# Designing a minibinder against a Streptomyces beta-galactosidase C-terminal domain-containing protein

The target is a beta-galactosidase C-terminal domain-containing protein from Streptomyces.

Target sequence: MVRRVLARHDLIGPYADHPAVETATRVAPDGTRLLFLLNHAPEPARLTAHATATDLLTGKRSERSEPLTLDPLGVAVLRLR

Starting binder: QKLSSETRKKIARIIASFFRELRKQGGYISKEEKESYSAELKKIANNPDNIEVFNLFFDDSEPYRFEINF

Here is the predicted structure of the unmutated complex.
């Protein structure tokens, strides 16, 4: 796979398929992985969860294959696992 | 859920602005810029129930690790 900084593009990991959604990943000091989803569109973005995660802003847990919706211009911060 | 709707919108706006600037600069952000965004989030996180995302957003031993390798 080409090594490039995909956090600055719309083609990253499990959620990179949505044209209006930007993704970025960070690794916390304790090893916890965080996935940031940013909806740049003025309408809701409907995605499918690619892994078990907890949204740290809402407290909502999602399972793989469950629907996930970002508000217009919204952000999700997912704790993976 | 711990956060009010208004607080969530403020946090989302700051995070979105941070990633917009990071994207504009090719995946790099200066220490000064990162600290400015951190200060904005810390004002919000001084509520009695500190938000976990705030601590994780700025607790990064590798400051430029916003990449996903495939």
């Amino acid at each position: 796979m080409v090594r490039r900084v995909l956090a600055r593009h719309d083609l990253i990991g499990p959620y990179a398929d949505h044209p209006a959604v930007e993704t970025a990943t960070r690794v916390a000091p304790d090893g916890t992985r965080l996935l940031f989803l940013l909806n740049h569109a003025p309408e809701p973005a409907r995605l499918t969860a690619h892994a078990t995660a907890t949204d740290l802003l809402t407290g909502k847990r999602s399972e793989r294959s469950e629907p996930l919706t970002l508000d217009p211009l919204g952000v999700a911060v997912l704790r993976l696992r | 859920q711990k956060l009010s709707s208004e607080t969530r919108k403020k946090i989302a706006r700051i995070i979105a602005s941070f990633f917009r600037e990071l994207r504009k600069q090719g995946g790099y952000i200066s220490k000064e810029e990162k600290e400015s965004y951190s200060a904005e989030l810390k004002k919000i996180a001084n509520n009695p129930d500190n938000i976990e995302v705030f601590n994780l957003f700025f607790d990064d031993s590798e400051p430029y690790r916003f990449e996903i390798n495939f």

Every structure and outcome here comes from prediction, and nothing has been measured.

1. What do the binder substitutions Leu3Ala, in the opening loop, and Arg23Leu, in helix 1, do together? The variant scores below the starting design, which stays. Leu3 originally rests against target Leu57, and Arg23 forms a salt bridge with target Glu22. The variant cannot be placed reliably, so the smaller side chain and the lost charge are both only suspects.

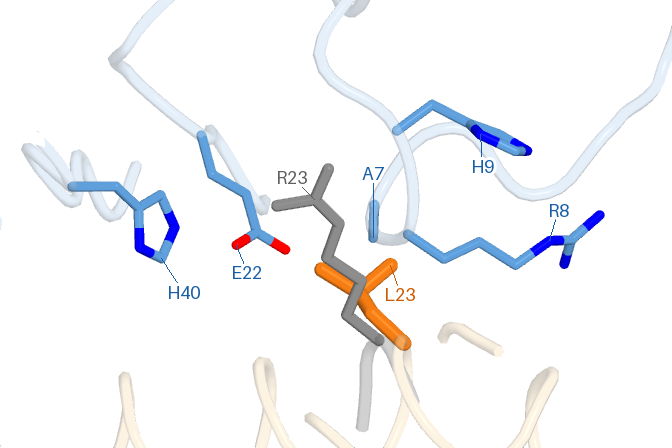
Arg23Leu overlaid on the earlier pose near target Glu22 and His40, with the old side chain gray, the new one orange and target residues blue. The close-ups each come from a single predicted structure, whose polar contacts are dashed; the discussion ignores those that don't recur across predictions.

2. How does Leu56Phe in binder helix 3 fare with Arg65Ala, Phe66Tyr and Phe70Met in the tail loop? It scores level with the start and is not kept. In a shifted pose, Phe56 trades contact with target Leu34 for Arg26 and Val27, including a backbone hydrogen bond to Arg26. Tyr66 loses its packing against that arginine, so gains and losses may cancel.

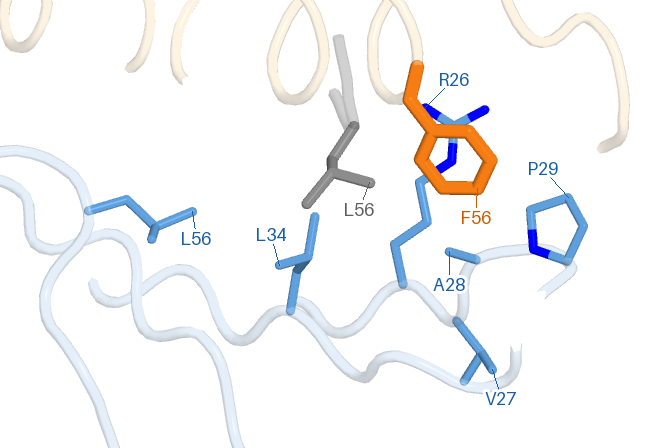
Leu56Phe beside target Arg26, Val27, Ala28 and Leu34.

3. What does Ala16Phe in helix 1 do alone? It scores above the start and becomes the best design so far. Alanine only grazes target Leu38 and Val75, whereas the ring lies against both and reaches target Asn39, His40 and Leu73. Covering this largely nonpolar patch apparently outweighs the lost contact between binder Ile15 and target Phe36.

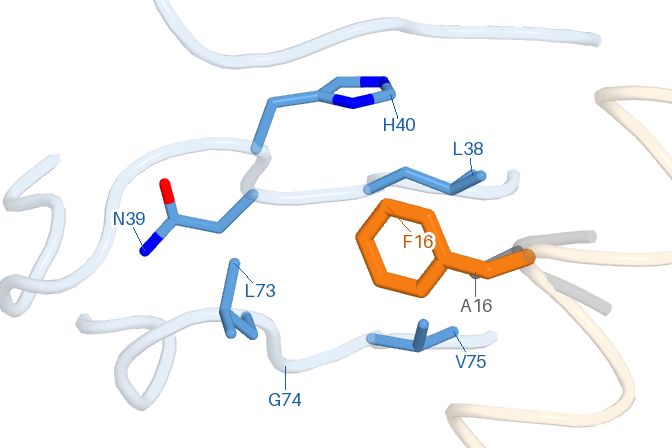
Ala16Phe among target Leu38, Asn39, His40, Leu73 and Val75.

4. What follows from Val53Ile in helix 3 and Glu67Arg in the tail? The pair scores about even with the best design so far and is set aside. Isoleucine meets target Leu56 just as valine does. The pose moves, and Arg67 gains contact with target Ile12 while binder Asn69 loses a hydrogen bond to target Thr23, perhaps an even exchange.

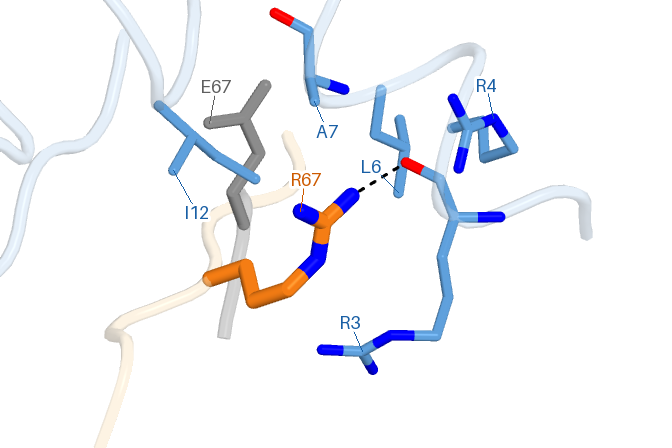
Glu67Arg near target Ala7 and Ile12, with the old binder overlaid on the new pose.

5. How does the binder respond to Arg8Tyr in helix 1 with Arg65Lys, Glu67Arg and Phe70His in the tail? It scores far below the best design so far. Beforehand, Arg65 lies against target Val27 and the other three only skim the target. No dependable pose emerges afterward, and these modest contacts do not explain so large a drop.

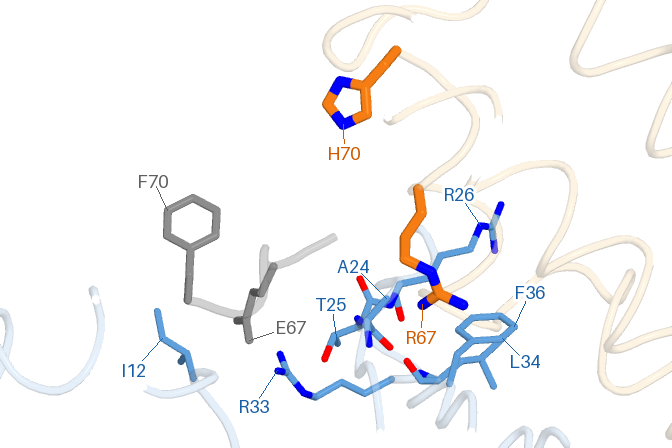
Phe70His and Glu67Arg overlaid on the earlier pose near target Thr25, Arg26 and Phe36.

6. What happens with Ile68Leu and Phe70Asn at the tail's end? The result scores above the best design so far, and both are carried forward. Phe70 hardly reaches target Ala7, but Asn70 hydrogen-bonds to the backbone of target Val21 and Thr23 and rests against Glu22. Leu68 makes only glancing contact, while binder Asp59, Ser61 and Arg65 gain polar links to target Arg26. An amide suits exposed backbone and may anchor the tail, though neither substitution is tested alone.

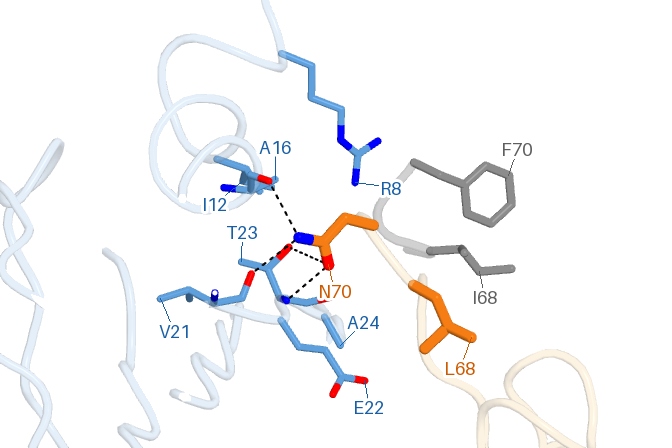
Phe70Asn and Ile68Leu beside target Val21, Glu22, Thr23 and Ala24.

7. What comes of Lys42Leu in helix 2, Val53Ile and Phe57Leu in helix 3, and Asn70Phe? Together they score far below the best design so far. Position 42 stays off the interface, Ile53 adds target Leu57, and binder Leu57 still meets target Phe36. Phe70 loses the asparagine's hydrogen bonds, the pose shifts, and binder Asp59 and Ser61 lose their links to target Arg26. A released tail is a plausible contributor.

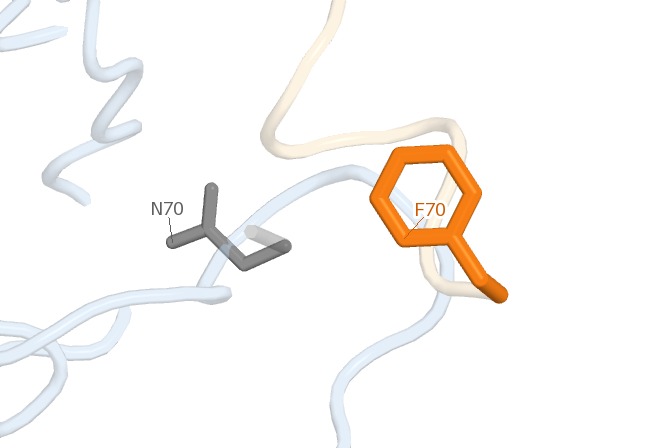
Asn70Phe with the old binder overlaid on the new pose and no target residue close enough to draw.

8. Where do Arg8Met, Arg23Ile, Val53Gly and the loop substitution Asp59Gln leave the design? It scores far below the best design so far, with no trustworthy pose. The substitutions remove the charges that pair Arg23 with target Glu22 and Asp59 with target Arg26. Glycine also removes the side chain that meets target Leu56 and may loosen helix 3. Any of these could matter.

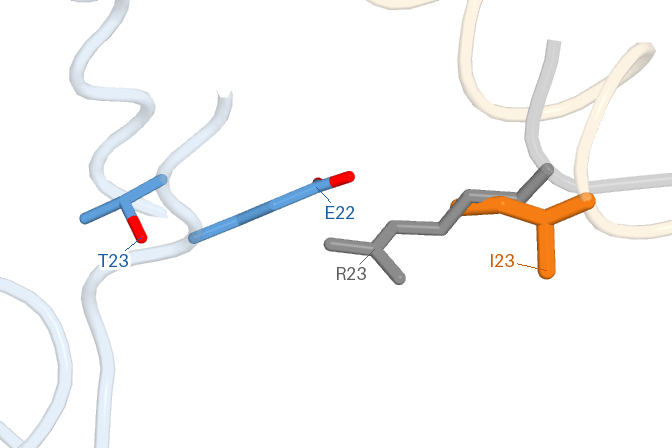
Arg23Ile overlaid on the earlier pose beside target Glu22 and Thr23.

9. What about Leu3Lys and Tyr64Leu in the loops, with Ile15Ala and Arg23Tyr in helix 1? This set scores far below the best design so far, and its placement is uncertain. Previously, Ile15 covers target Leu38 and Val75, Tyr64 leans on target Arg26, and Arg23 pairs with target Glu22. Losing both nonpolar bulk and a charge pair may account for the fall.

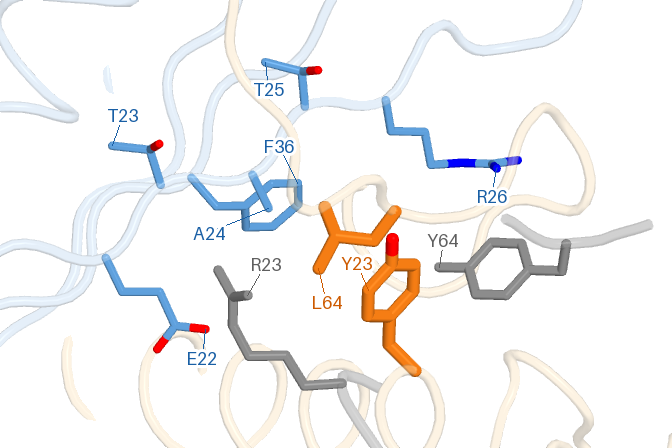
Arg23Tyr and Tyr64Leu overlaid on the earlier pose near target Glu22 and Arg26.

10. What does Leu3Phe do by itself? It scores on a par with the best design so far and is not adopted. A faint touch on target Leu57 becomes packing plus a hydrogen bond between backbones, and binder Arg8 settles against target Leu57 and Thr58. Binder Phe54 leaves that same leucine, possibly offsetting the gain.

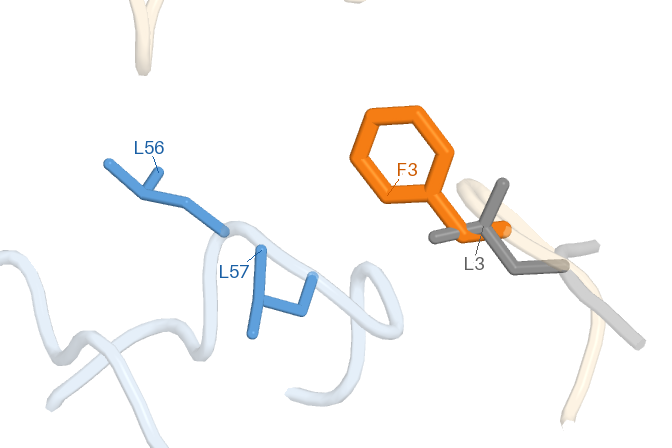
Leu3Phe beside target Leu56 and Leu57.

11. How do Phe57Asn in helix 3 and Leu68Thr in the tail fare? They score below the best design so far. Asn57 gives up the ring's contact with target Phe36, and Thr68 makes no lasting contact. The binder shifts and loses three polar links to target Arg26. A small polar side chain is probably a poor partner for the target's aromatic ring, though Thr68 may contribute.

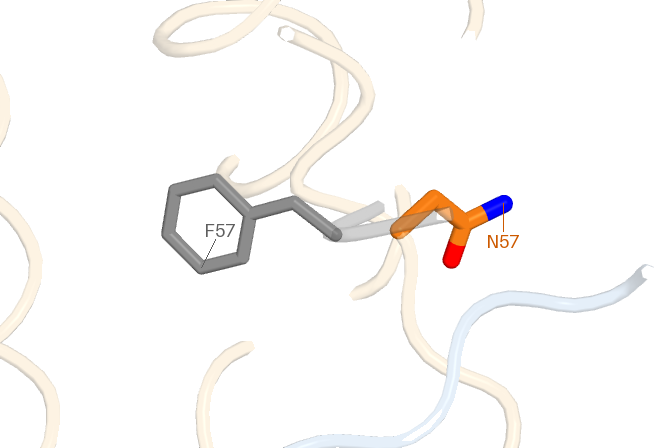
Phe57Asn with the old binder overlaid on the new pose and no target residue within drawing distance.

12. What is the effect of Ile11Leu in helix 1 with Asp59Asn? The variant scores below the best design so far. Leu11 only brushes target Leu57, where isoleucine fits closely. Neutral Asn59 loses the salt bridge to target Arg26 and the contact with Pro29, and binder Ser61 and Arg65 lose their bonds to that arginine. Either shape or charge could be responsible.

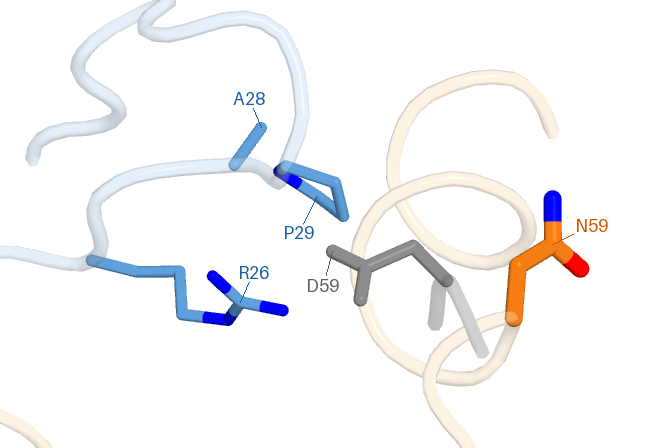
Asp59Asn near target Arg26, Ala28 and Pro29.

13. What happens when Phe57Leu is paired with Asn70Gln? The pair scores below the best design so far. Binder Leu57 keeps contact with target Phe36, but in the altered pose Gln70 loses the bonds to target Val21 and Thr23. Glutamine's extra carbon may misplace the amide. However, Phe57Leu also appears in step 7, so the missing ring could matter in both.

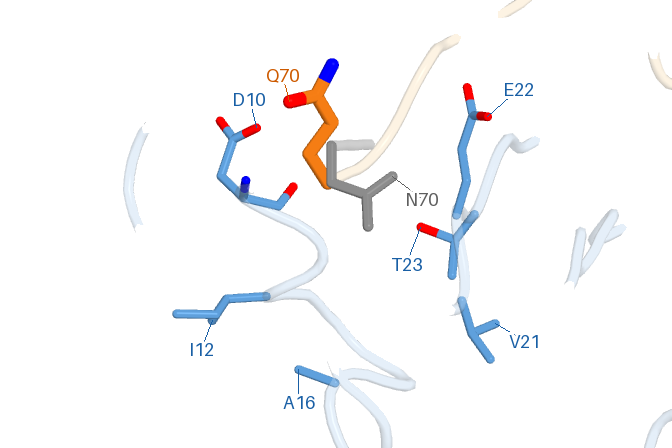
Asn70Gln near target Ile12, Val21 and Thr23.

14. How does the design take Phe19Met in helix 1 and Ser61Gly in the tail loop? It scores below the best design so far. Met19 retains the ring's contacts with target Ala24, Phe36 and Leu38 and adds Glu22. Gly61 loses serine's hydrogen bond to target Arg26 and its contact with Pro29. The cost may lie in a floppier loop or in methionine's less rigid fit.

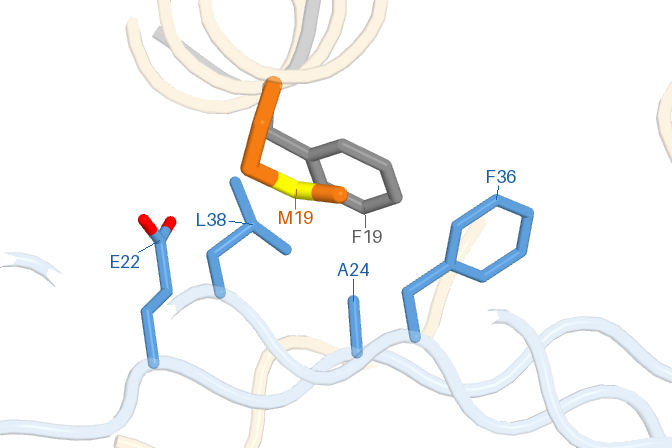
Phe19Met among target Glu22, Ala24, Phe36 and Leu38.

15. What does Asn69Ser in the tail do alone? It scores below the best design so far. Asn69 holds target Thr23 through both backbone and side-chain hydrogen bonds and lies against target Ile12. Serine only skims the surface, suggesting that it is too short to hold the tail against this strand.

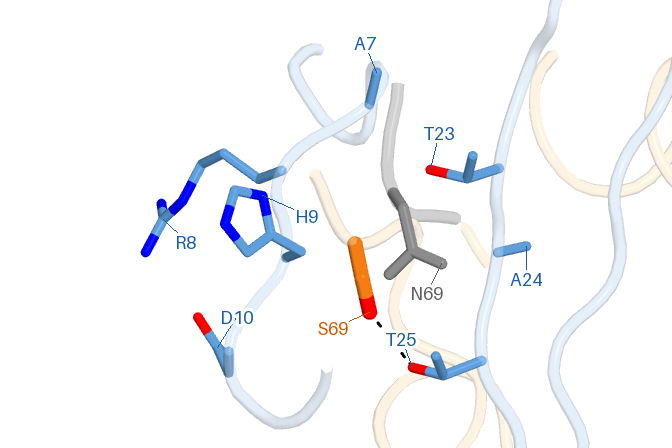
Asn69Ser near target Asp10, Thr23, Ala24 and Thr25.

16. What does adding a hydroxyl through Phe66Tyr do? The change scores below the best design so far. The tail's ring stays against target Arg26 but leaves target Phe36, and binder Ser61 and Arg65 lose their bonds to the arginine. The hydroxyl probably suits this partly nonpolar site poorly, a cost that other substitutions could have masked in step 2.

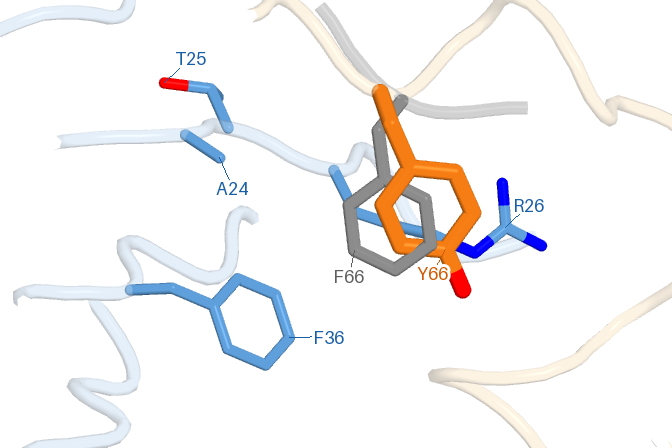
Phe66Tyr beside target Arg26 and Phe36.

17. What results from Lys2Ile and Leu3Phe in the opening loop, Lys34Gln in helix 2, and Glu67Arg? The combination scores above the best design so far, and all four are kept. Ile2 gains contact with target Gly59, and Phe3 engages target Leu57 as in step 10. Gln34 stays off the interface, while Arg67 keeps the backbone pairing with target Thr25 but loses glutamate's additional hydrogen bond. Target Arg26 loses the Asp59 salt bridge and Ser61 bond but gains a bond to binder Leu56's backbone. Since Leu3Phe alone scores level, the gain seems to need another substitution, possibly Lys2Ile.

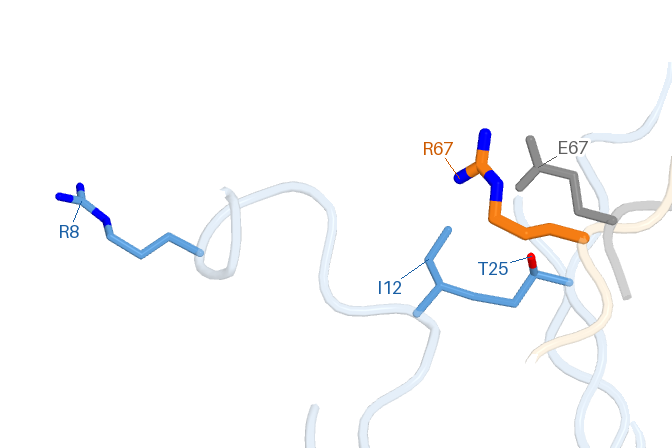
Glu67Arg near target Arg8, Ile12 and Thr25.

18. How does Arg67Lys in the tail compare? It scores about the same as the best design so far, so arginine stays. Both residues pair with target Thr25 through the backbone, which presumably explains why either positive side chain serves.

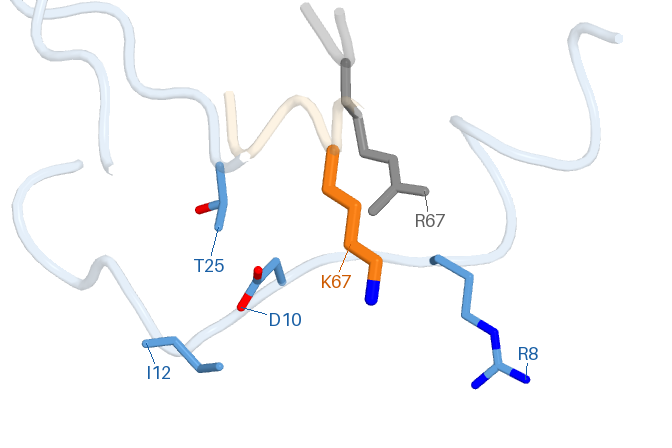
Arg67Lys near target Asp10, Ile12 and Thr25.

The best design overall comes from step 17 and scores far above the start, with a confidently predicted interface. It carries Lys2Ile, Leu3Phe, Ala16Phe, Lys34Gln, Glu67Arg, Ile68Leu and Phe70Asn.

Final binder: QIFSSETRKKIARIIFSFFRELRKQGGYISKEEQESYSAELKKIANNPDNIEVFNLFFDDSEPYRFRLNN

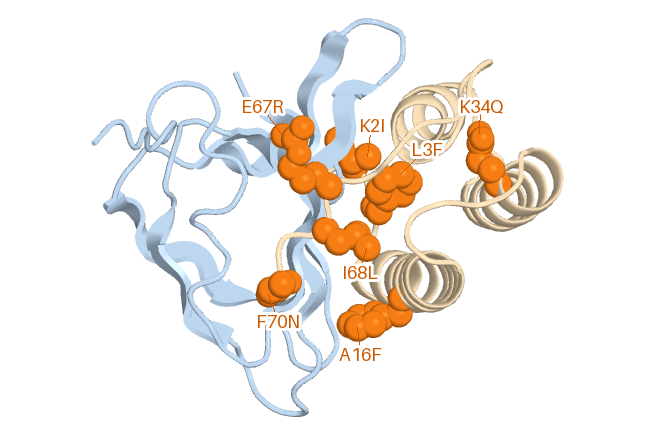
The whole final complex, with the target pale blue, the binder pale orange and side chains that differ from the start as orange spheres.

The predictions favor a binder that covers the target's nonpolar strand surface. Helix 1 supplies Ala12, Ile15, Phe16 and Phe19 around target Phe36, Leu38 and Val75, and the ring at 16 is the only gain traced to a single substitution. Binder Phe3, Ile11, Val53 and Phe57 extend this cover over target Leu56 and Leu57, with binder Ile2 on target Gly59. At the edge, positive Arg23 pairs with target Glu22. Every variant replacing it scores lower, though always with other substitutions present.

In the tail, the predictions favor phenylalanine at 66, backbone pairing from 67 to target Thr25 with either arginine or lysine, and asparagine at 69 against target Thr23. Asp59, Ser61 and Asn70 have less direct support: variants replacing them carry other changes, and their earlier side-chain bonds do not persist in the final model, where target Arg26 bonds to binder backbone. The clearest things to avoid are a hydroxyl on the ring at 66 and a shortening to serine at 69. More tentatively, the predictions also disfavor losing the charge at 23 or shrinking the nonpolar side chains at 15, 53 and 57.